The target is an LprI-like N-terminal domain-containing protein from Sphingomonas, named after the lysozyme inhibitor LprI. The sequence shown may be just one domain of it.

Target sequence: MLMAALAAATPTTRPSPTPGPQTQRALAEYKVADTAMVSQWRITNAFMKGKDAQDHRRSHFAFADALLTSQRAWIAYRDAACRVEGGVHAGDVRQALIVAQCKTALTNARRLQLKGLMASE

Starting antibody Fv, with heavy and light variable domains: VH: EVQLVQSGAEVKKPGSSVKVSCKASGGIFSNLAISWVRQAPGQGLEWMGGIDLLYDGINYAQKFQGRVTITADESTSTAYMELSSLRSEDTAVYYCARELLGGYNDEPSWGQGTLVTVSS VL: NFMLTQPHSVSESPGKTVTISCTRSSGSIGSSYVYWYQQRPGSAPTTVIYRNSDRPSGVPDRFSGSIDSSSNSASLTISGLKTEDEADYYCQSSDIIKGLLVFGGGTKLTVL

Backbone model:
Amino acid sequence: MLMAALAAATPTTRPSPTPGPQTQRALAEYKVADTAMVSQWRITNAFMKGKDAQDHRRSHFAFADALLTSQRAWIAYRDAACRVEGGVHAGDVRQALIVAQCKTALTNARRLQLKGLMASE
Amino acid sequence: EVQLVQSGAEVKKPGSSVKVSCKASGGIFSNLAISWVRQAPGQGLEWMGGIDLLYDGINYAQKFQGRVTITADESTSTAYMELSSLRSEDTAVYYCARELLGGYNDEPSWGQGTLVTVSS
Amino acid sequence: NFMLTQPHSVSESPGKTVTISCTRSSGSIGSSYVYWYQQRPGSAPTTVIYRNSDRPSGVPDRFSGSIDSSSNSASLTISGLKTEDEADYYCQSSDIIKGLLVFGGGTKLTVL
Repeated sequence: MLMAALAAATPTTRPSPTPGPQTQRALAEYKVADTAMVSQWRITNAFMKGKDAQDHRRSHFAFADALLTSQRAWIAYRDAACRVEGGVHAGDVRQALIVAQCKTALTNARRLQLKGLMASE
Repeated sequence: EVQLVQSGAEVKKPGSSVKVSCKASGGIFSNLAISWVRQAPGQGLEWMGGIDLLYDGINYAQKFQGRVTITADESTSTAYMELSSLRSEDTAVYYCARELLGGYNDEPSWGQGTLVTVSS
Repeated sequence: NFMLTQPHSVSESPGKTVTISCTRSSGSIGSSYVYWYQQRPGSAPTTVIYRNSDRPSGVPDRFSGSIDSSSNSASLTISGLKTEDEADYYCQSSDIIKGLLVFGGGTKLTVL
């Protein structure tokens, strides 16, 4: 405990941004998931703008505005949740790996959620 | 790497408007979030507002609400900041910068700055 | 709305270590990322730390960033100080949900 606490209190000596091979693959997978989610976002956002243009109800609802708010909240959630998962491995070389894998899983789930919003019932 | 190149220095009279441009190159413009930050002589950095082209949002600092308008032209990969009803205290260097909001965790980068002088 | 408070100035000798603090007035420092910018006189800011602790390419590893939840603050630490490190340093964070940014007041670092 004392040795681990002293190591954790040391100024960060983490290597410059050249992660190990396993972490590099996880970061690449996250980038793929992120790109796919952004592509879906654009489709879903256009769909929501279309709903706004077709919404003639007296109490107009801003679908695109609500979607933007939801995306920003989801980004904050993603980062906080994955910080918790990575924190279980704080001081371990696997911390960055776990964070990247967590972000990938949440991003893939968000992409599907965004696609589901276009399923009008 | 995204580069941000801003329009040249301007001298303006009180009561007029200024429109500063910020041309982006070396990336996908529609993925960028661009912020506008100013710095009066001898003062710190002050956020004015920003446009999120990725998630299609525009936000302004409360201090500038009603005087600042931020726009973008995708065909020229250029963002604009227009500040109206200029006063002498609006004399500052105006910067555009990308990714300060932190949505996709890209490195932030900054334009070279545009000096706007408001003299009576 | 929250504020980020930095010391007005710090000074230290070449080869030594300096730490610049950035304290958040309300809400958790950990609720969004903290960024650090270096600005030399007459120049645009440049990024030295993003996402709390990441270094951009070309920034020496003697620059480091950290978060301290107990003091609700972020810190920029510069070890092995060089005269070229003399500059103004700004922290920045955001309210991600509202899409609003906040800068600290800036710290002048003097290397003597």

The site is largely helical. At the start, the heavy chain packs against target Val38, Trp41, Gln71 and Ile75 and makes polar contacts with Arg42, Lys49, Gln71, Arg72 and Arg78, while the light chain meets Ala73 and Asp79. Antibody residues are marked heavy or light and numbered sequentially along each chain; unmarked residues are the target's. All structures and outcomes here are computed predictions, with no laboratory measurement behind them.

## Trial 1: light 97

Is light Ile97Tyr bad news for binding? Yes, predicted binding suffers.

Light Ile97, in CDR-L3, rests against Ala73. With tyrosine there, the antibody cannot be placed reliably on the target. The larger ring may fit poorly against this helix, though no contacts are available to confirm it. The starting design remains the incumbent, the best so far.

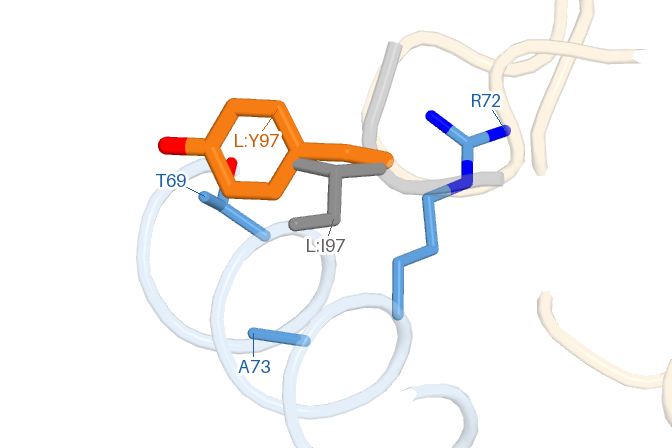
Light Ile97Tyr near target Thr69, Arg72 and Ala73, with the old side chain gray, the new one orange and target residues blue. Each close-up shows one of several predicted models, with close polar atoms joined by dashes; the text goes by what most predictions agree on, which may be fewer bonds.

## Trial 2: heavy 104

Does heavy Tyr104Met make the antibody stickier to the target? No, it is predicted to be less sticky.

Neither side chain keeps a steady hold on the target from this CDR-H3 position. The pose shifts, but direct contacts do not explain the loss. The tyrosine stays.

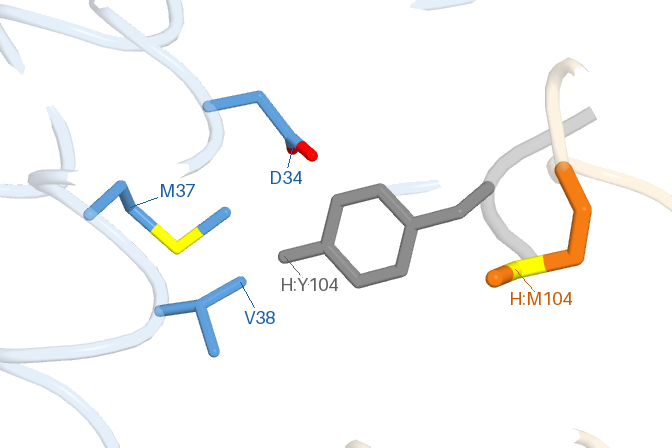
Heavy Tyr104Met with target Asp34, Met37 and Val38.

## Trial 3: heavy 30 and 103, light 97

What happens with heavy Ser30Thr, heavy Gly103Ala and light Ile97Asn? Modelled binding gets much weaker.

In the incumbent, the backbones of heavy Ser30 and heavy Gly103 hydrogen-bond to Arg42 and Arg78 respectively, and light Ile97 meets Ala73. The variant has no dependable pose. Polar asparagine may be a poor partner for that alanine, but the blame cannot be divided, and all three mutations are dropped.

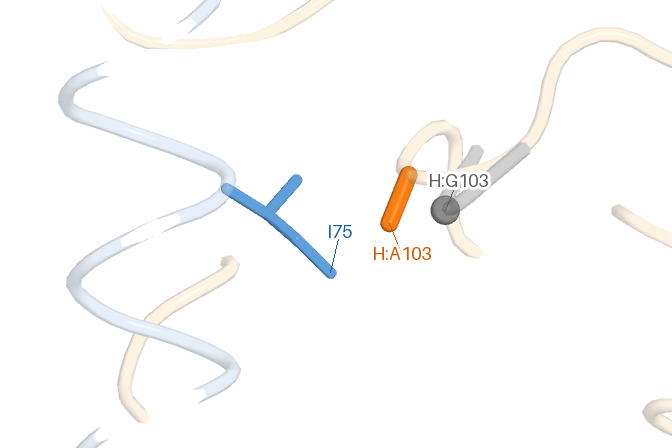
Heavy Gly103Ala, laid onto the earlier design's pose, near target Ile75.

## Trial 4: heavy 30, light 99

Are heavy Ser30Arg and light Gly99Asn bad news for binding? Yes, predicted binding suffers badly.

Heavy Ser30, in CDR-H1, bonds to Arg42 through its backbone, and light Gly99 only grazes Arg72. After the mutations, the antibody's placement is uncertain. Arginine beside Arg42 could bring charge repulsion, although the lost glycine may also matter. The incumbent stands.

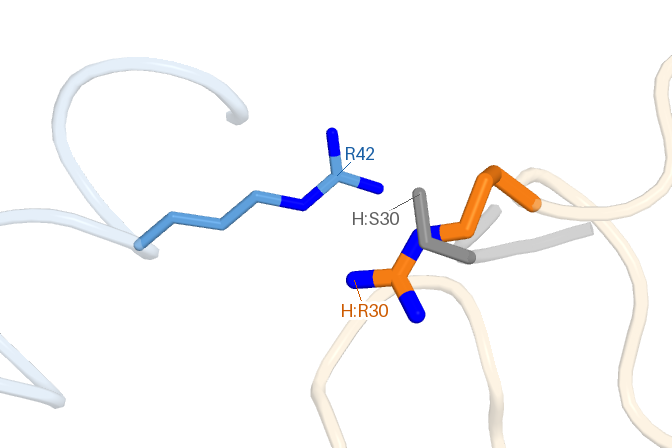
Heavy Ser30Arg beside target Arg42.

## Trial 5: heavy 55, light 99

Do heavy Tyr55Gly and light Gly99Ser make the antibody stickier? No, it is far less sticky in the prediction.

Heavy Tyr55, in CDR-H2, lies against Trp41, Gln71 and Ile75 and hydrogen-bonds to Gln71, while light Gly99 brushes Arg72. No convincing pose emerges for the variant. Removing the ring probably empties a packing site, though the serine may contribute. Neither mutation is kept.

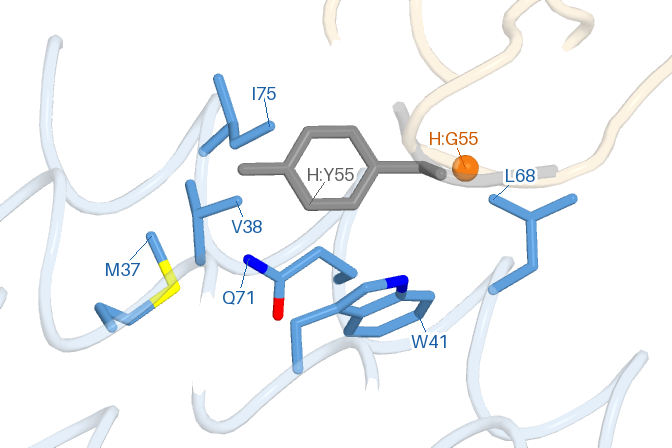
Heavy Tyr55Gly, laid onto the earlier design's pose, near target Trp41, Gln71 and Ile75.

## Trial 6: heavy 55, 103 and 105

What happens with heavy Tyr55Leu, heavy Gly103Phe and heavy Asn105Asp? Predicted binding improves.

In a shifted pose, heavy Leu55 still packs against Trp41 and Gln71, trades Ile75 for Leu68 and gives up the hydrogen bond. Heavy Phe103 covers Ile75 and Arg72 while keeping the backbone bond to Arg78. Heavy Asp105, where asparagine had no stable contact, forms a salt bridge with Lys103 but sits near the like charge of Asp79.

Broader nonpolar packing plausibly helps, though no single mutation can take the credit. All three enter the incumbent.

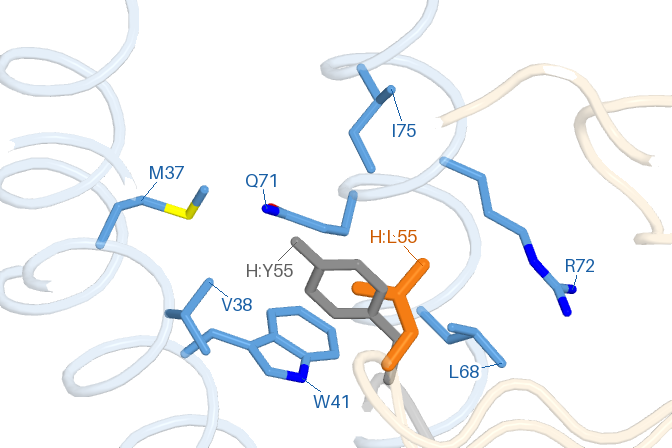
Heavy Tyr55Leu among target Trp41, Leu68, Gln71 and Ile75.

## Trial 7: light 96

Is light Ile96Arg bad news for binding? No, good news: computed binding rises.

Both side chains pack against Ala76 from CDR-L3, but arginine also reaches Asp79 to form a salt bridge. The pose shifts, and light Arg51 loses its own bridge to Asp79. Packing and charge pairing from one side chain seem worth that exchange, and the mutation is kept.

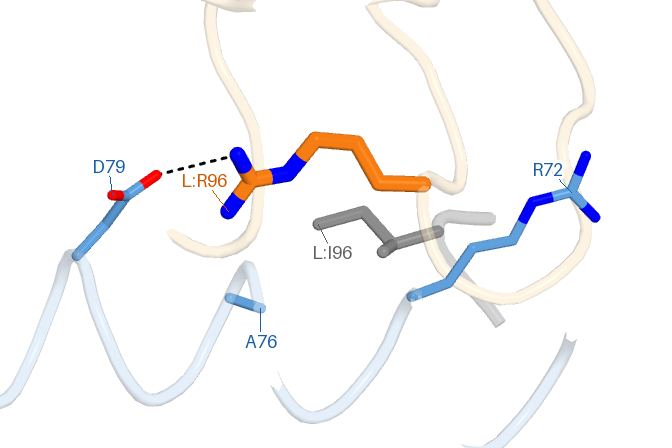
Light Ile96Arg with target Arg72, Ala76 and Asp79.

## Trial 8: heavy 54, light 33

Do heavy Leu54Val and light Tyr33Phe make the antibody stickier? Yes, it is predicted to be stickier.

The shorter valine keeps leucine's contact with Val38, and the light-chain ring skims Asp79 with or without its hydroxyl. Elsewhere, heavy Leu55 regains packing against Gln71, and heavy Asp56 loses a hydrogen bond to Asn45. These small changes do not clearly explain the gain. Both mutations carry forward.

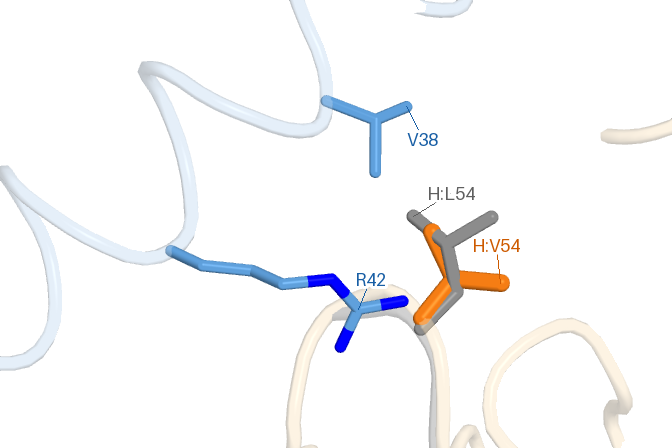
Heavy Leu54Val beside target Val38 and Arg42.

## Trial 9: heavy 31 and 54, light 51

What happens with heavy Asn31Asp, heavy Val54Trp and light Arg51Tyr? Predicted binding gets much weaker.

Heavy Asp31 turns a hydrogen bond with Arg42 into a salt bridge. Heavy Trp54 reaches beyond Val38 to Met37 and Ile75, with a backbone hydrogen bond to Trp41. Light Tyr51 removes a positive charge near Lys103 and finds no lasting contact.

These changes look attractive, but the pose moves and heavy Leu53 loses its backbone bond to Arg42. The bulky tryptophan may displace CDR-H2, though it is not tested alone. The incumbent holds.

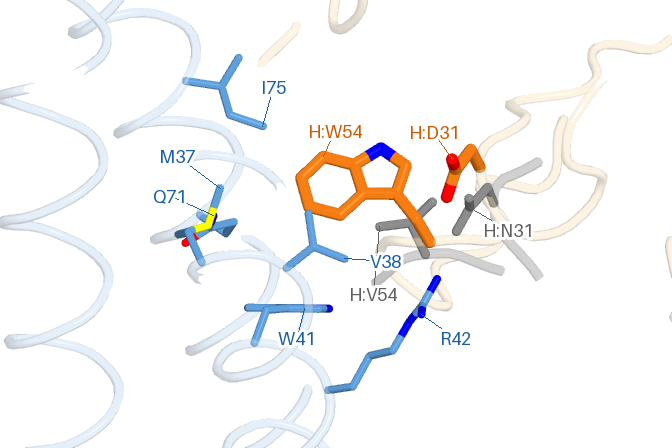
Heavy Val54Trp and heavy Asn31Asp with target Met37, Val38, Trp41, Arg42 and Ile75.

## Trial 10: heavy 57, light 30

Are heavy Gly57Ala and light Gly30Tyr bad news for binding? No, modelled binding rises.

Heavy Gly57 only brushes Leu68 and Arg72, whereas alanine packs against Leu68. Light Gly30, in CDR-L1, has no steady partner, whereas tyrosine lies against Arg83; aromatic rings often sit well on arginine. Either addition may outweigh heavy Leu55's lost contact with Gln71. Both join the incumbent.

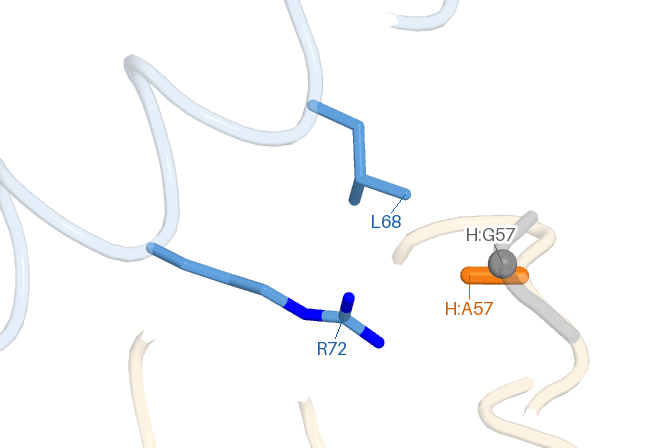
Heavy Gly57Ala near target Leu68 and Arg72.

## Trial 11: heavy 54, light 97

Do heavy Val54Tyr and light Ile97Leu make the antibody stickier? No, it is expected to be far less sticky.

Heavy Tyr54 keeps Val38 and adds packing and a hydrogen bond with Asp34, but lacks valine's backbone bond to Trp41. Light Leu97 meets Ala73 as isoleucine does. As in trial 9, a large ring may unsettle CDR-H2, although the leucine could share the blame. Both are discarded.

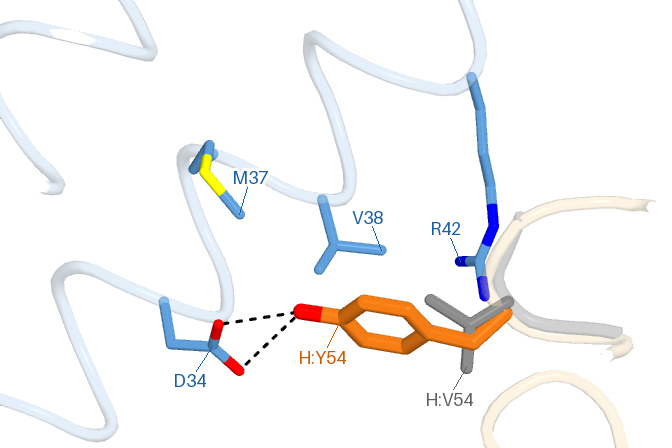
Heavy Val54Tyr with target Asp34, Met37, Val38 and Arg42.

## Trial 12: heavy 53

What happens with heavy Leu53Trp? Computed binding gets much weaker.

Heavy Leu53 makes a backbone hydrogen bond to Arg42, which the tryptophan hardly reaches. The pose shifts, and heavy Ser30 loses its backbone bond to Arg42 too. Heavy Asp105 regains its bridge to Lys103, while light Arg96 approaches the like charge of Arg78. The extra bulk probably disrupts the hold on Arg42, and leucine stays.

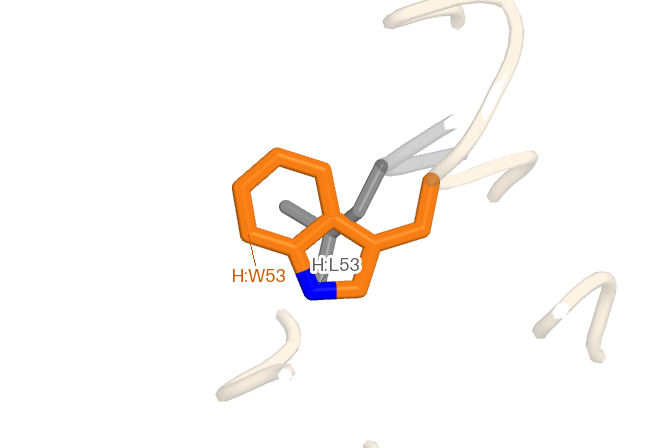
Heavy Leu53Trp, with no target residue close enough to draw.

## Trial 13: light 51 and 96

Are light Arg51Asn and light Arg96Tyr bad news for binding? Yes, predicted binding falls sharply.

Light Asn51 removes the like charge near Lys103 without gaining a steady contact. Light Tyr96 still meets Ala76 but cannot form the salt bridge with Asp79. The pose changes, and heavy Phe103 comes off Arg72. Together with trial 7, this suggests that Asp79 favors a positive partner. Both arginines are retained.

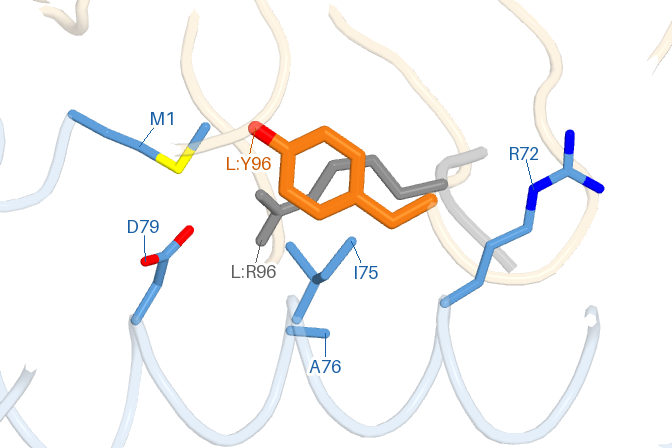
Light Arg96Tyr with target Arg72, Ile75, Ala76 and Asp79.

## Trial 14: heavy 55 and 103, light 97

Do heavy Leu55Tyr, heavy Phe103Val and light Ile97Tyr make the antibody stickier? No, it is predicted to be far less sticky.

Heavy Tyr55 keeps Trp41 but exchanges Leu68 for Gln71 and Ile75. Heavy Val103 holds Ile75 and loses Arg72, while light Tyr97 adds Ala76 to the Ala73 contact. Heavy Leu53 again loses its backbone bond to Arg42. The lost arginine contacts may matter, as may light Ile97Tyr, which fares worse alone in trial 1. None is kept.

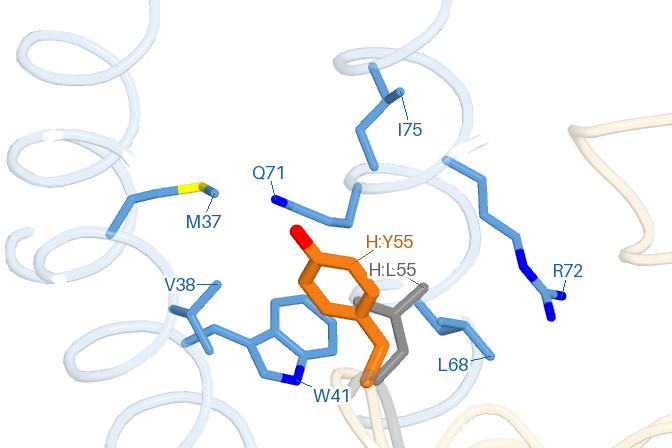
Heavy Leu55Tyr among target Trp41, Leu68, Gln71 and Ile75.

## What the predictions favor

The best design is the incumbent from trial 10, with a confidently modelled interface and far better predicted binding than the start. Its heavy chain carries Leu54Val, Tyr55Leu, Gly57Ala, Gly103Phe and Asn105Asp, and its light chain Gly30Tyr, Tyr33Phe and Ile96Arg.

Final sequence: VH: EVQLVQSGAEVKKPGSSVKVSCKASGGIFSNLAISWVRQAPGQGLEWMGGIDLVLDAINYAQKFQGRVTITADESTSTAYMELSSLRSEDTAVYYCARELLGFYDDEPSWGQGTLVTVSS VL: NFMLTQPHSVSESPGKTVTISCTRSSGSIYSSFVYWYQQRPGSAPTTVIYRNSDRPSGVPDRFSGSIDSSSNSASLTISGLKTEDEADYYCQSSDRIKGLLVFGGGTKLTVL

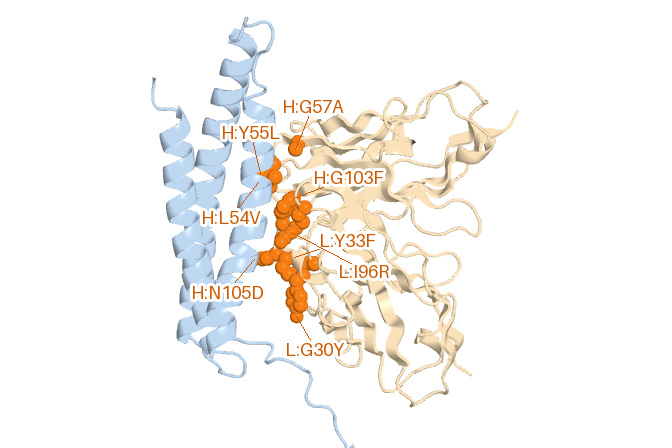
The final complex, with the target pale blue, the antibody pale orange and side chains that differ from the start as orange spheres.

The predictions favor compact nonpolar side chains in CDR-H2: heavy Val54 on Val38, heavy Leu55 on Trp41 and Leu68, and heavy Ala57 on Leu68. Around them, heavy Ser30, heavy Asn31 and heavy Leu53 hydrogen-bond to Arg42, heavy Asp56 pairs with Lys49, and heavy Asn59 bonds to Arg72. Rings appear to suit heavy 103, against Arg72 and Ile75, and light 30, against Arg83, though neither is tested alone. Light 96 favors arginine, spanning Ala76 and Asp79, and light 97 favors isoleucine on Ala73.

The same predictions argue against large aromatics at heavy 53, heavy 54 and light 97, methionine at heavy 104, glycine at heavy 55, and removing the charge at light 96. In these trials, added contacts never make up for losing the backbone hydrogen bonds to Trp41 or Arg42.